The target is a bacterial nucleotidyltransferase domain-containing protein.

Target sequence: MATGKDKQLIYKELKQYISLLRDKHIPVLEAYLFGSYATGSADEWSDIDLAIVTDKFVGDGFDFRFLLTKLARTIDSDIEPHPYLLSEFNESNPIAGEILRSGERVA

Starting nanobody, numbered sequentially rather than by an antibody scheme: DVQLQESGGGLVQAGGSLRLSCAASGSTLSNYIAGWWRQAPGKEREFVARILSDGRTYLADSVKGRFTISIDSAENTLALQMNRLKPEDTAVYYCFANGYGYYWGQGTQVTVSS

Co-folded model of the target and the binder:
Amino acid sequence: MATGKDKQLIYKELKQYISLLRDKHIPVLEAYLFGSYATGSADEWSDIDLAIVTDKFVGDGFDFRFLLTKLARTIDSDIEPHPYLLSEFNESNPIAGEILRSGERVA
Amino acid sequence: DVQLQESGGGLVQAGGSLRLSCAASGSTLSNYIAGWWRQAPGKEREFVARILSDGRTYLADSVKGRFTISIDSAENTLALQMNRLKPEDTAVYYCFANGYGYYWGQGTQVTVSS
Repeated sequence: MATGKDKQLIYKELKQYISLLRDKHIPVLEAYLFGSYATGSADEWSDIDLAIVTDKFVGDGFDFRFLLTKLARTIDSDIEPHPYLLSEFNESNPIAGEILRSGERVA
Repeated sequence: DVQLQESGGGLVQAGGSLRLSCAASGSTLSNYIAGWWRQAPGKEREFVARILSDGRTYLADSVKGRFTISIDSAENTLALQMNRLKPEDTAVYYCFANGYGYYWGQGTQVTVSS
């Protein structure tokens, strides 16, 4: 089975992406790589799953995810951003809890 | 890479206080999101607290108002101040640092007696 992108390339791209978000005044409080690239099980079809933790969205949740995805395409279209409010980024949200347990902080 | 060593665990009566410390070596804690998880016997690890690189803190609802997390940059140590301890706080407490890798200490036992 073909492996996914090199992890060092992923880290470099995610640094660029987060810098871009901050240059656009998008508040990034925390960011976590999760999913197959974090576990080492990624293949050539895998998304780069990135949790973006912020204290407020730009627009509604749909608007914000669309903006994050549009900006990600300028770096690597495999980057799949997942926005979270900090107030809801805790163990009571099962997906957020999983990210807290095993996601790799990248910002 | 960072190496983490917890200290300060022990036996304390309910209502008492305890301060855990986590010494970091190999890298500076400010490069990480650092924090604490705990594990009670027969249970899965439970998130306790984290401190962000900008100094903001987040605590689990079960410990909010009773626990405080801090970093001493000069000594490169993470601390957890635990006040008004309850028997339910009995667990092994693990220090963690997360930044381009997830790093754990070996744990320190906290036992809160009635």

All structures and all gains or losses in binding described here are computed, and none is confirmed by experiment.

What do p.Ile33Trp, p.Tyr58Gly and p.Asn98Glu do to the starting nanobody, whose Ile33 touches target Glu30 and Arg105, Tyr58 hydrogen-bonds to Asn90, and Asn98 to the Gly103 and Arg105 backbone?

Predicted affinity is much lower, so the starting design remains the template for further mutations. No reliable complex emerges, and the three effects cannot be separated.

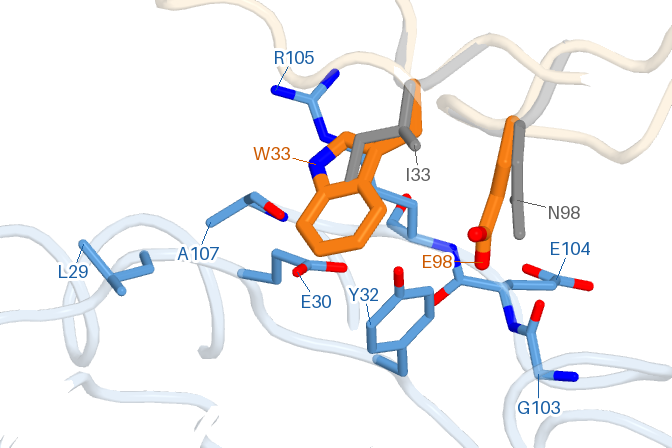
Binder p.Asn98Glu and p.Ile33Trp near target Glu30, Gly103 and Arg105, with old side chains gray, new ones orange and target residues blue. Only one of the repeated predictions is pictured each time, with dashes for its possible hydrogen bonds; the text goes by what most predictions agree on, which may be fewer bonds.

In CDR3, binder Tyr100 lies against target Tyr11, Lys15 and Val106 and hydrogen-bonds to the Arg105 and Val106 backbone. How does p.Tyr100Glu fare?

It gives a better predicted binder, which becomes the template. Glu100 still touches Tyr11 and forms a salt bridge with Lys15, while binder Ile33 gains contact with target Tyr32. Pairing the lysine's charge is probably worth more than covering it with a ring.

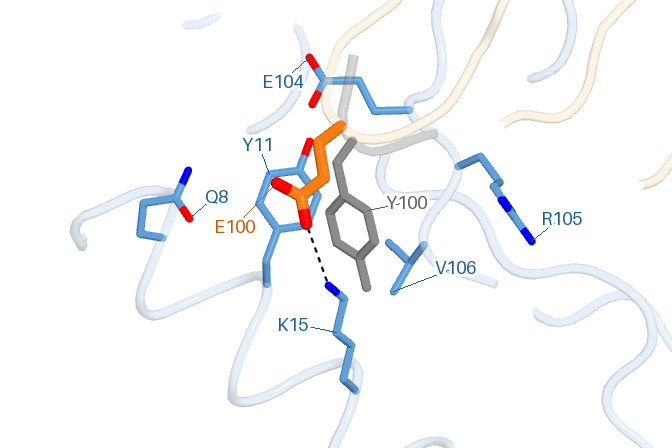
Binder p.Tyr100Glu beside target Tyr11, Lys15 and Val106.

Binder Thr28 has no lasting contact, Tyr58 now touches target Leu86, and Tyr102 meets target Arg101, Ser102 and the Leu100 backbone. What follows from p.Thr28Ser, p.Tyr58Ala and p.Tyr102Gln?

Predicted affinity is much higher, and all three join the template. Ser28 stays free, Ala58 touches target Glu91, and Gln102 hydrogen-bonds to target Glu104 and the Ala38 backbone. The nanobody shifts, giving up some contacts, mainly with Arg105: its Ile33 now meets target Leu100, Phe47 meets Arg101, and Arg50 pairs with Glu91. Removing two bulky rings may permit this seating, though no single mutation can be credited.

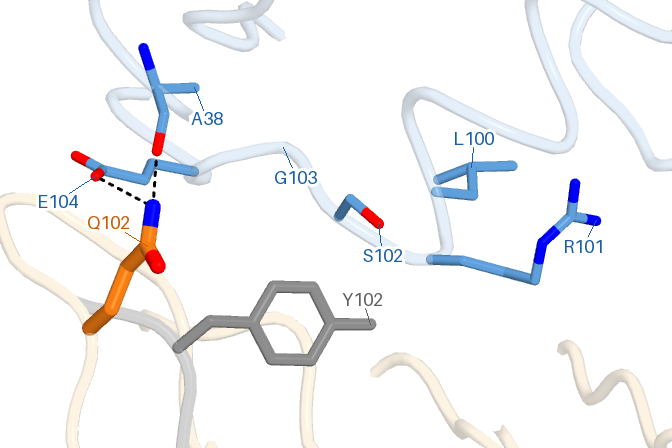
Binder p.Tyr102Gln with target Ala38, Arg101 and Glu104.

Binder Ile33 and Arg50 both touch target Leu100, while Arg50 pairs with Glu91 and binder Glu100 with Lys15. What happens with p.Ile33Glu, p.Arg50Ile and p.Glu100Ile?

The result is a far poorer predicted binder, with no dependable placement. Lost salt bridges and a new charge beside a leucine are plausible causes.

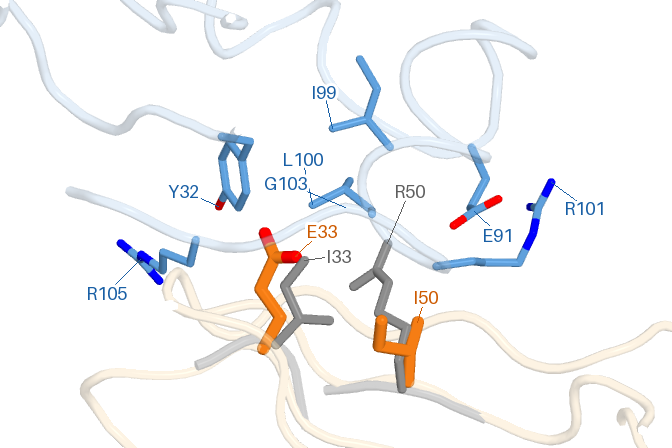
Binder p.Ile33Glu and p.Arg50Ile near target Tyr32, Glu91 and Leu100.

What about p.Glu100Met alone, at the residue contacting target Tyr11, Lys15 and the Arg105 backbone?

Predicted affinity is far lower. Methionine keeps the backbone hydrogen bond and rests against Tyr11, Lys15 and Val106, but it is uncharged. Packing apparently cannot replace the salt bridge.

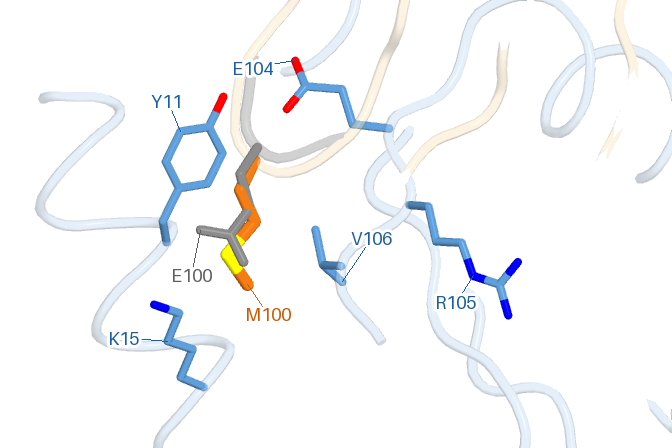
Binder p.Glu100Met among target Tyr11, Lys15 and Val106.

Binder Asn31 grazes target Arg105, Asp54 sits near Glu30, and the Gly101 backbone hydrogen-bonds to Tyr11 and Glu104. Where do p.Asn31Gln, p.Asp54Tyr and p.Gly101His lead?

They lead to much lower predicted affinity and an uncertain binding mode. Histidine might crowd the backbone's close approach at 101, but this step does not isolate it.

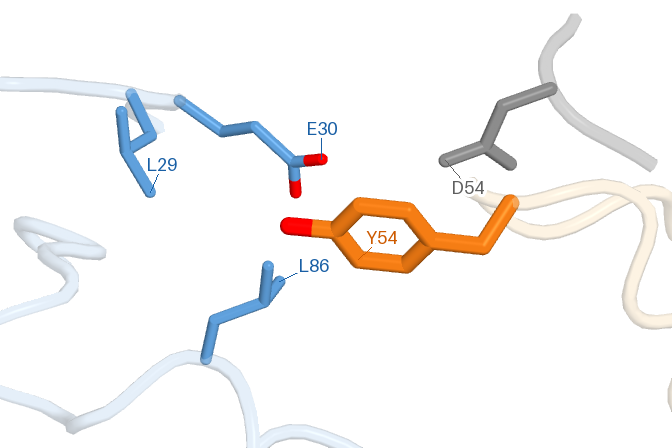
Binder p.Asp54Tyr with target Leu29, Glu30 and Leu86.

Binder Gly99 only brushes target Glu104 and Arg105. What does p.Gly99Arg do?

This variant is a much poorer predicted binder. Arg99 brings positive charge near Arg105, and hydrogen bonds from binder Asn98 to Arg105 and Gln102 to Glu104 disappear. Repulsion, added bulk or both may disturb the loop.

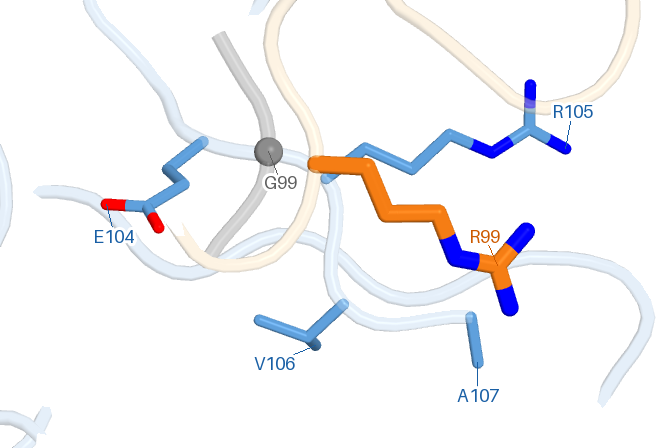
Binder p.Gly99Arg beside target Glu104 and Arg105.

In CDR2, binder Arg56 forms a salt bridge with target Glu30. How does p.Arg56Met compare with the template?

Its predicted affinity is far lower, and the complex cannot be modelled reliably. Methionine is also long and flexible, which points to the missing positive group as the likely cause.

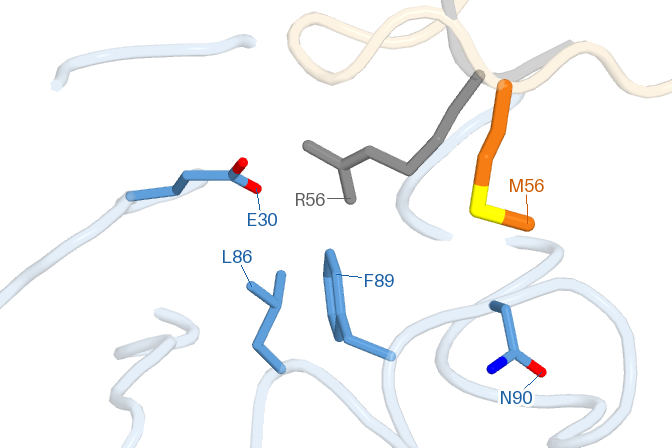
Binder p.Arg56Met near target Glu30, Leu86 and Phe89.

What is the effect of p.Ile33Val, which trims one carbon from a side chain lying on target Tyr32 and Leu100?

A much poorer predicted binder results. Val33 touches target Arg105 instead, and binder Gln102 loses its hydrogen bond to Glu104. Isoleucine's extra reach seems necessary to cover this hydrophobic patch.

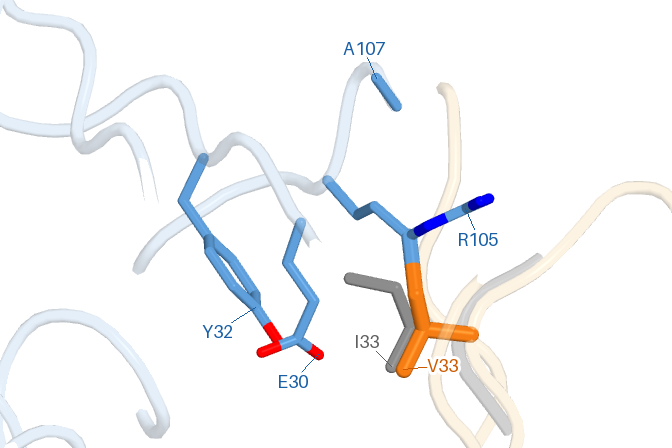
Binder p.Ile33Val with target Glu30, Tyr32 and Arg105.

In CDR1, binder Asn31 makes only glancing contact with target Arg105. What comes of p.Asn31Phe?

Predicted affinity is much lower, with no trustworthy arrangement of the chains. So faint a contact does not explain the loss.

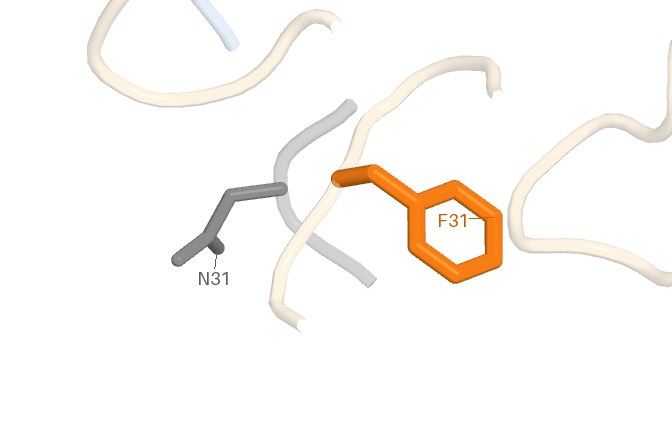
Binder p.Asn31Phe, with no target residue near enough to draw.

Binder Arg50, Arg56 and Glu100 pair with target Glu91, Glu30 and Lys15, respectively. How do p.Arg50Trp, p.Arg56Gln and p.Glu100Tyr perform together?

They make a far poorer predicted binder whose position is unresolved. Neutralizing these charges probably hurts, in keeping with the methionine mutations at 56 and 100.

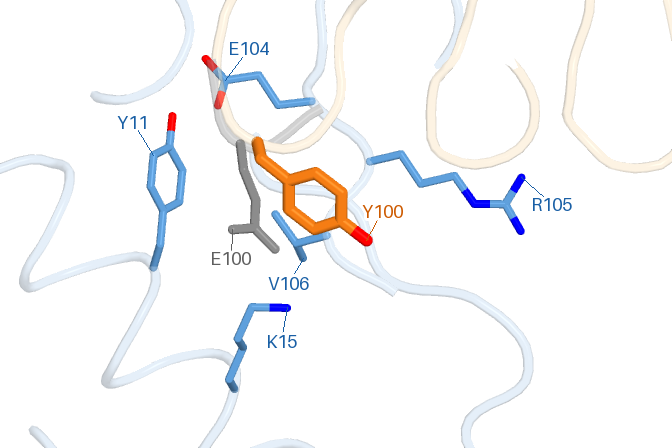
Binder p.Glu100Tyr near target Tyr11, Lys15 and Arg105.

Binder Asp54 lies close to target Glu30, another negative charge. What does p.Asp54Tyr do by itself?

Predicted affinity is far lower, and no convincing complex forms. Removing the apparent repulsion brings no net benefit, and the contacts do not say why. This mutation could account for the earlier loss in the trio containing it.

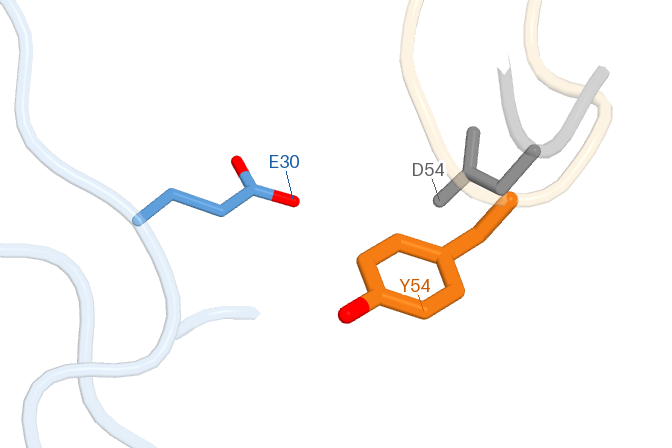
Binder p.Asp54Tyr beside target Glu30.

Binder Asn31 and Tyr32 skim target Arg105, while Asn98 touches Glu104 and hydrogen-bonds to the Gly103 and Arg105 backbone. What results from p.Asn31Val, p.Tyr32Lys and p.Asn98Leu?

The variant is a much poorer predicted binder, without a settled orientation. Leucine's side chain cannot hydrogen-bond and lysine may repel Arg105, but neither effect is tested alone.

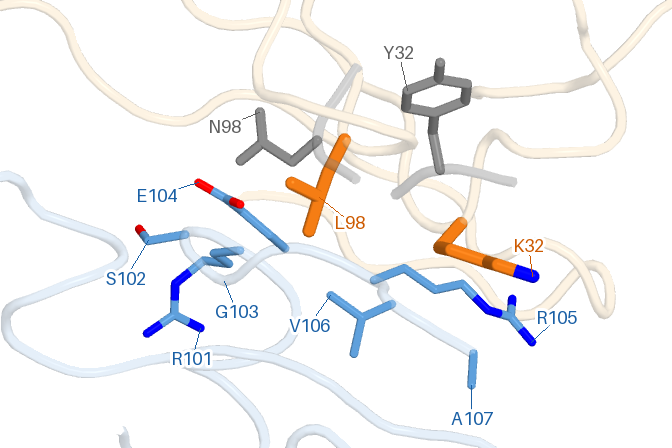
Binder p.Asn98Leu and p.Tyr32Lys near target Gly103, Glu104 and Arg105.

Binder Leu52 rests on target Leu100. How does the design respond to p.Leu52Gly?

Its predicted affinity is much lower. Gly52 makes no lasting contact, and the nanobody moves, separating its Ile33 from target Leu100, Phe47 from Arg101 and Arg50 from Glu91. The leucine probably helps hold this whole face in position.

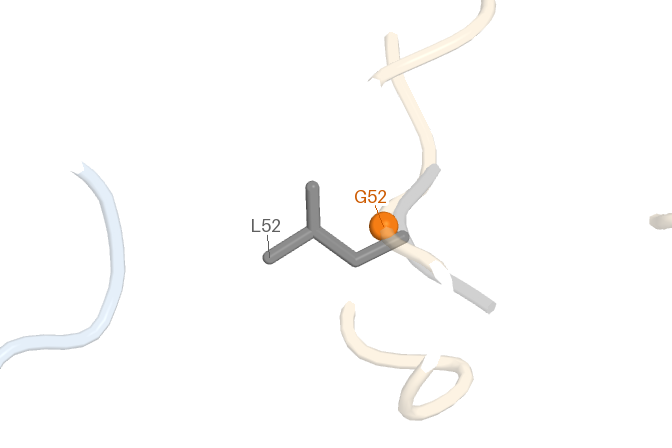
Binder p.Leu52Gly, with no target residue within drawing range.

What does a small side chain, from p.Gly99Ser, do where glycine lightly touches target Glu104 and Arg105?

Serine gives a far poorer predicted binder. It just grazes Arg105, yet the nanobody shifts: its Ile33 and Leu52 leave target Leu100, and Arg50 trades Glu91 for Glu30. Since serine and arginine both hurt, glycine's small size or backbone freedom is probably what matters.

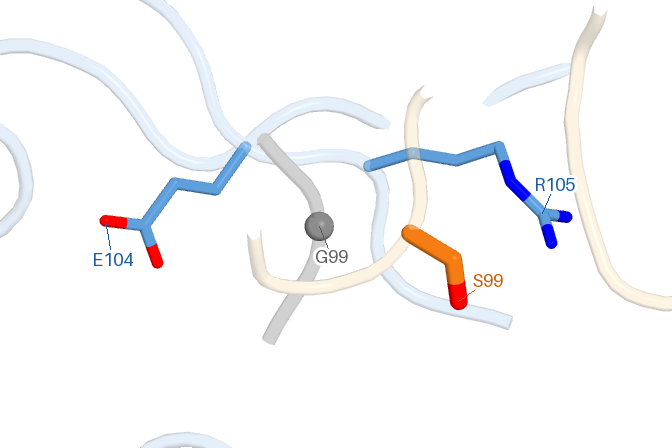
Binder p.Gly99Ser next to target Glu104 and Arg105.

Binder Ser30 scarcely reaches target Arg105, Gly101 hydrogen-bonds to Tyr11 and Glu104, and Gln102 to Ala38 and Glu104. What do p.Ser30Asp, p.Gly101Tyr and p.Gln102Asn bring?

Predicted affinity is far lower, and the geometry is uncertain. A ring at 101 could crowd the loop and a shorter amide at 102 could miss its partners, though their shares are unknown.

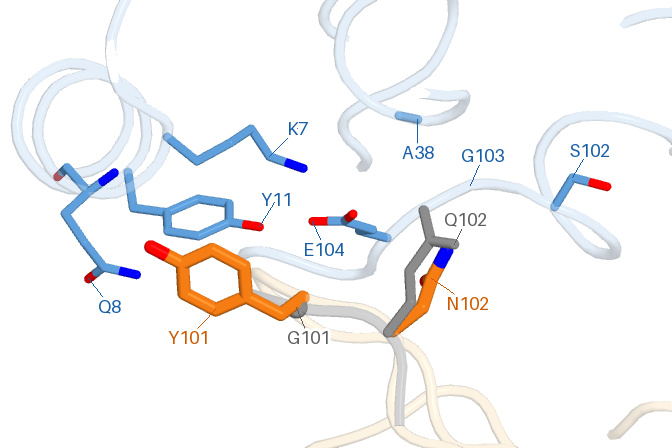
Binder p.Gln102Asn and p.Gly101Tyr among target Tyr11, Ala38 and Glu104.

Binder Ile33 contacts target Tyr32 and Leu100, Ala58 touches Glu91, and Glu100 pairs with Lys15. How does a step combining p.Ile33Val, p.Ala58Tyr and p.Glu100Arg turn out?

It yields a much poorer predicted binder that cannot be placed with confidence. Valine already hurts alone, and arginine would presumably repel Lys15, so the restored tyrosine cannot be judged separately.

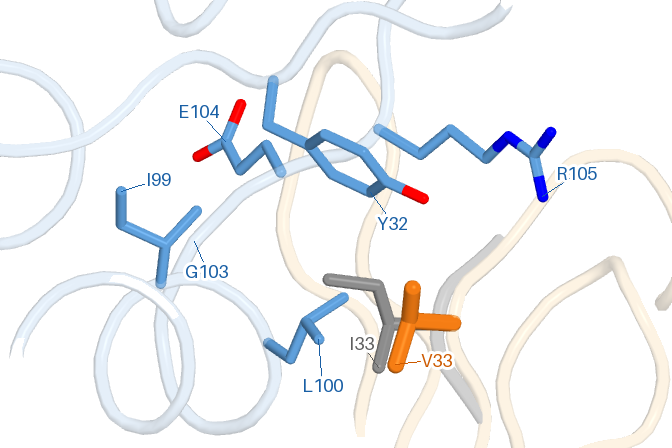
Binder p.Ile33Val near target Tyr32, Ile99 and Leu100.

Binder Tyr32 and Phe96 brush target Arg105 and Arg101, respectively, and the Gly101 backbone bonds to Tyr11 and Glu104. What happens with p.Tyr32Phe, p.Phe96Ser and p.Gly101Arg?

Predicted affinity is much lower. Phe32 still brushes Arg105, but neither Ser96 nor the new arginine holds a contact. The nanobody shifts, losing contacts with target Leu100, Arg101 and Glu91. Replacing glycine may be responsible, although it is never changed alone.

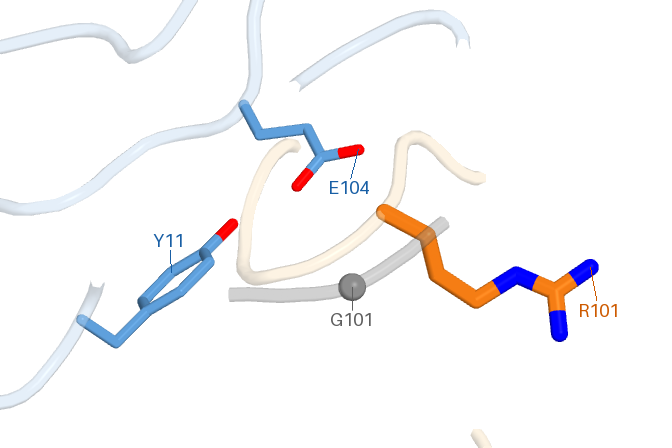
Binder p.Gly101Arg with target Tyr11 and Glu104.

The best design overall is the template from the third step. Carrying p.Thr28Ser, p.Tyr58Ala, p.Tyr100Glu and p.Tyr102Gln, it is a far better predicted binder than the start.

Its sequence: DVQLQESGGGLVQAGGSLRLSCAASGSSLSNYIAGWWRQAPGKEREFVARILSDGRTALADSVKGRFTISIDSAENTLALQMNRLKPEDTAVYYCFANGEGQYWGQGTQVTVSS

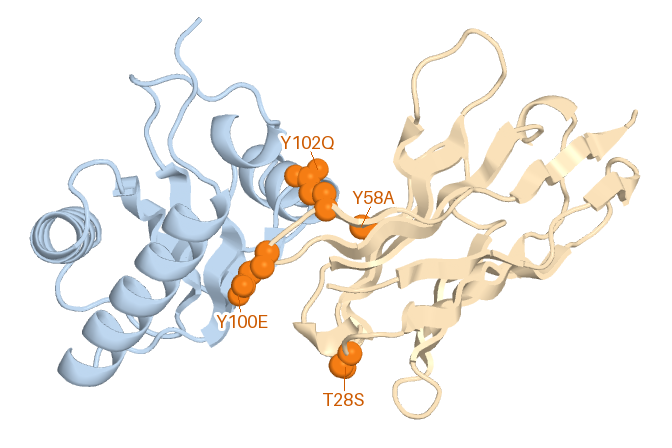
The final complex, with the target pale blue, the binder pale orange and side chains that differ from the start as orange spheres.

The predictions favor a CDR3 that follows the target backbone around Gly103 to Arg105, with glutamate at binder position 100 facing target Lys15 and glycine at 99. Binder Asn98, Gly101 and Gln102 supply hydrogen bonds there, though their support comes only from combined mutations.

Elsewhere they favor hydrophobic binder Ile33 and Leu52 over target Leu100, and positive Arg56 opposite target Glu30. Less directly, they support binder Arg50 and a small Ala58 beside target Glu91. They disfavor neutralizing the salt bridges, shortening the hydrophobic pair, adding side chains to the CDR3 glycines, and placing aromatic rings at binder positions 31 or 54, however dispensable those residues look from their contacts.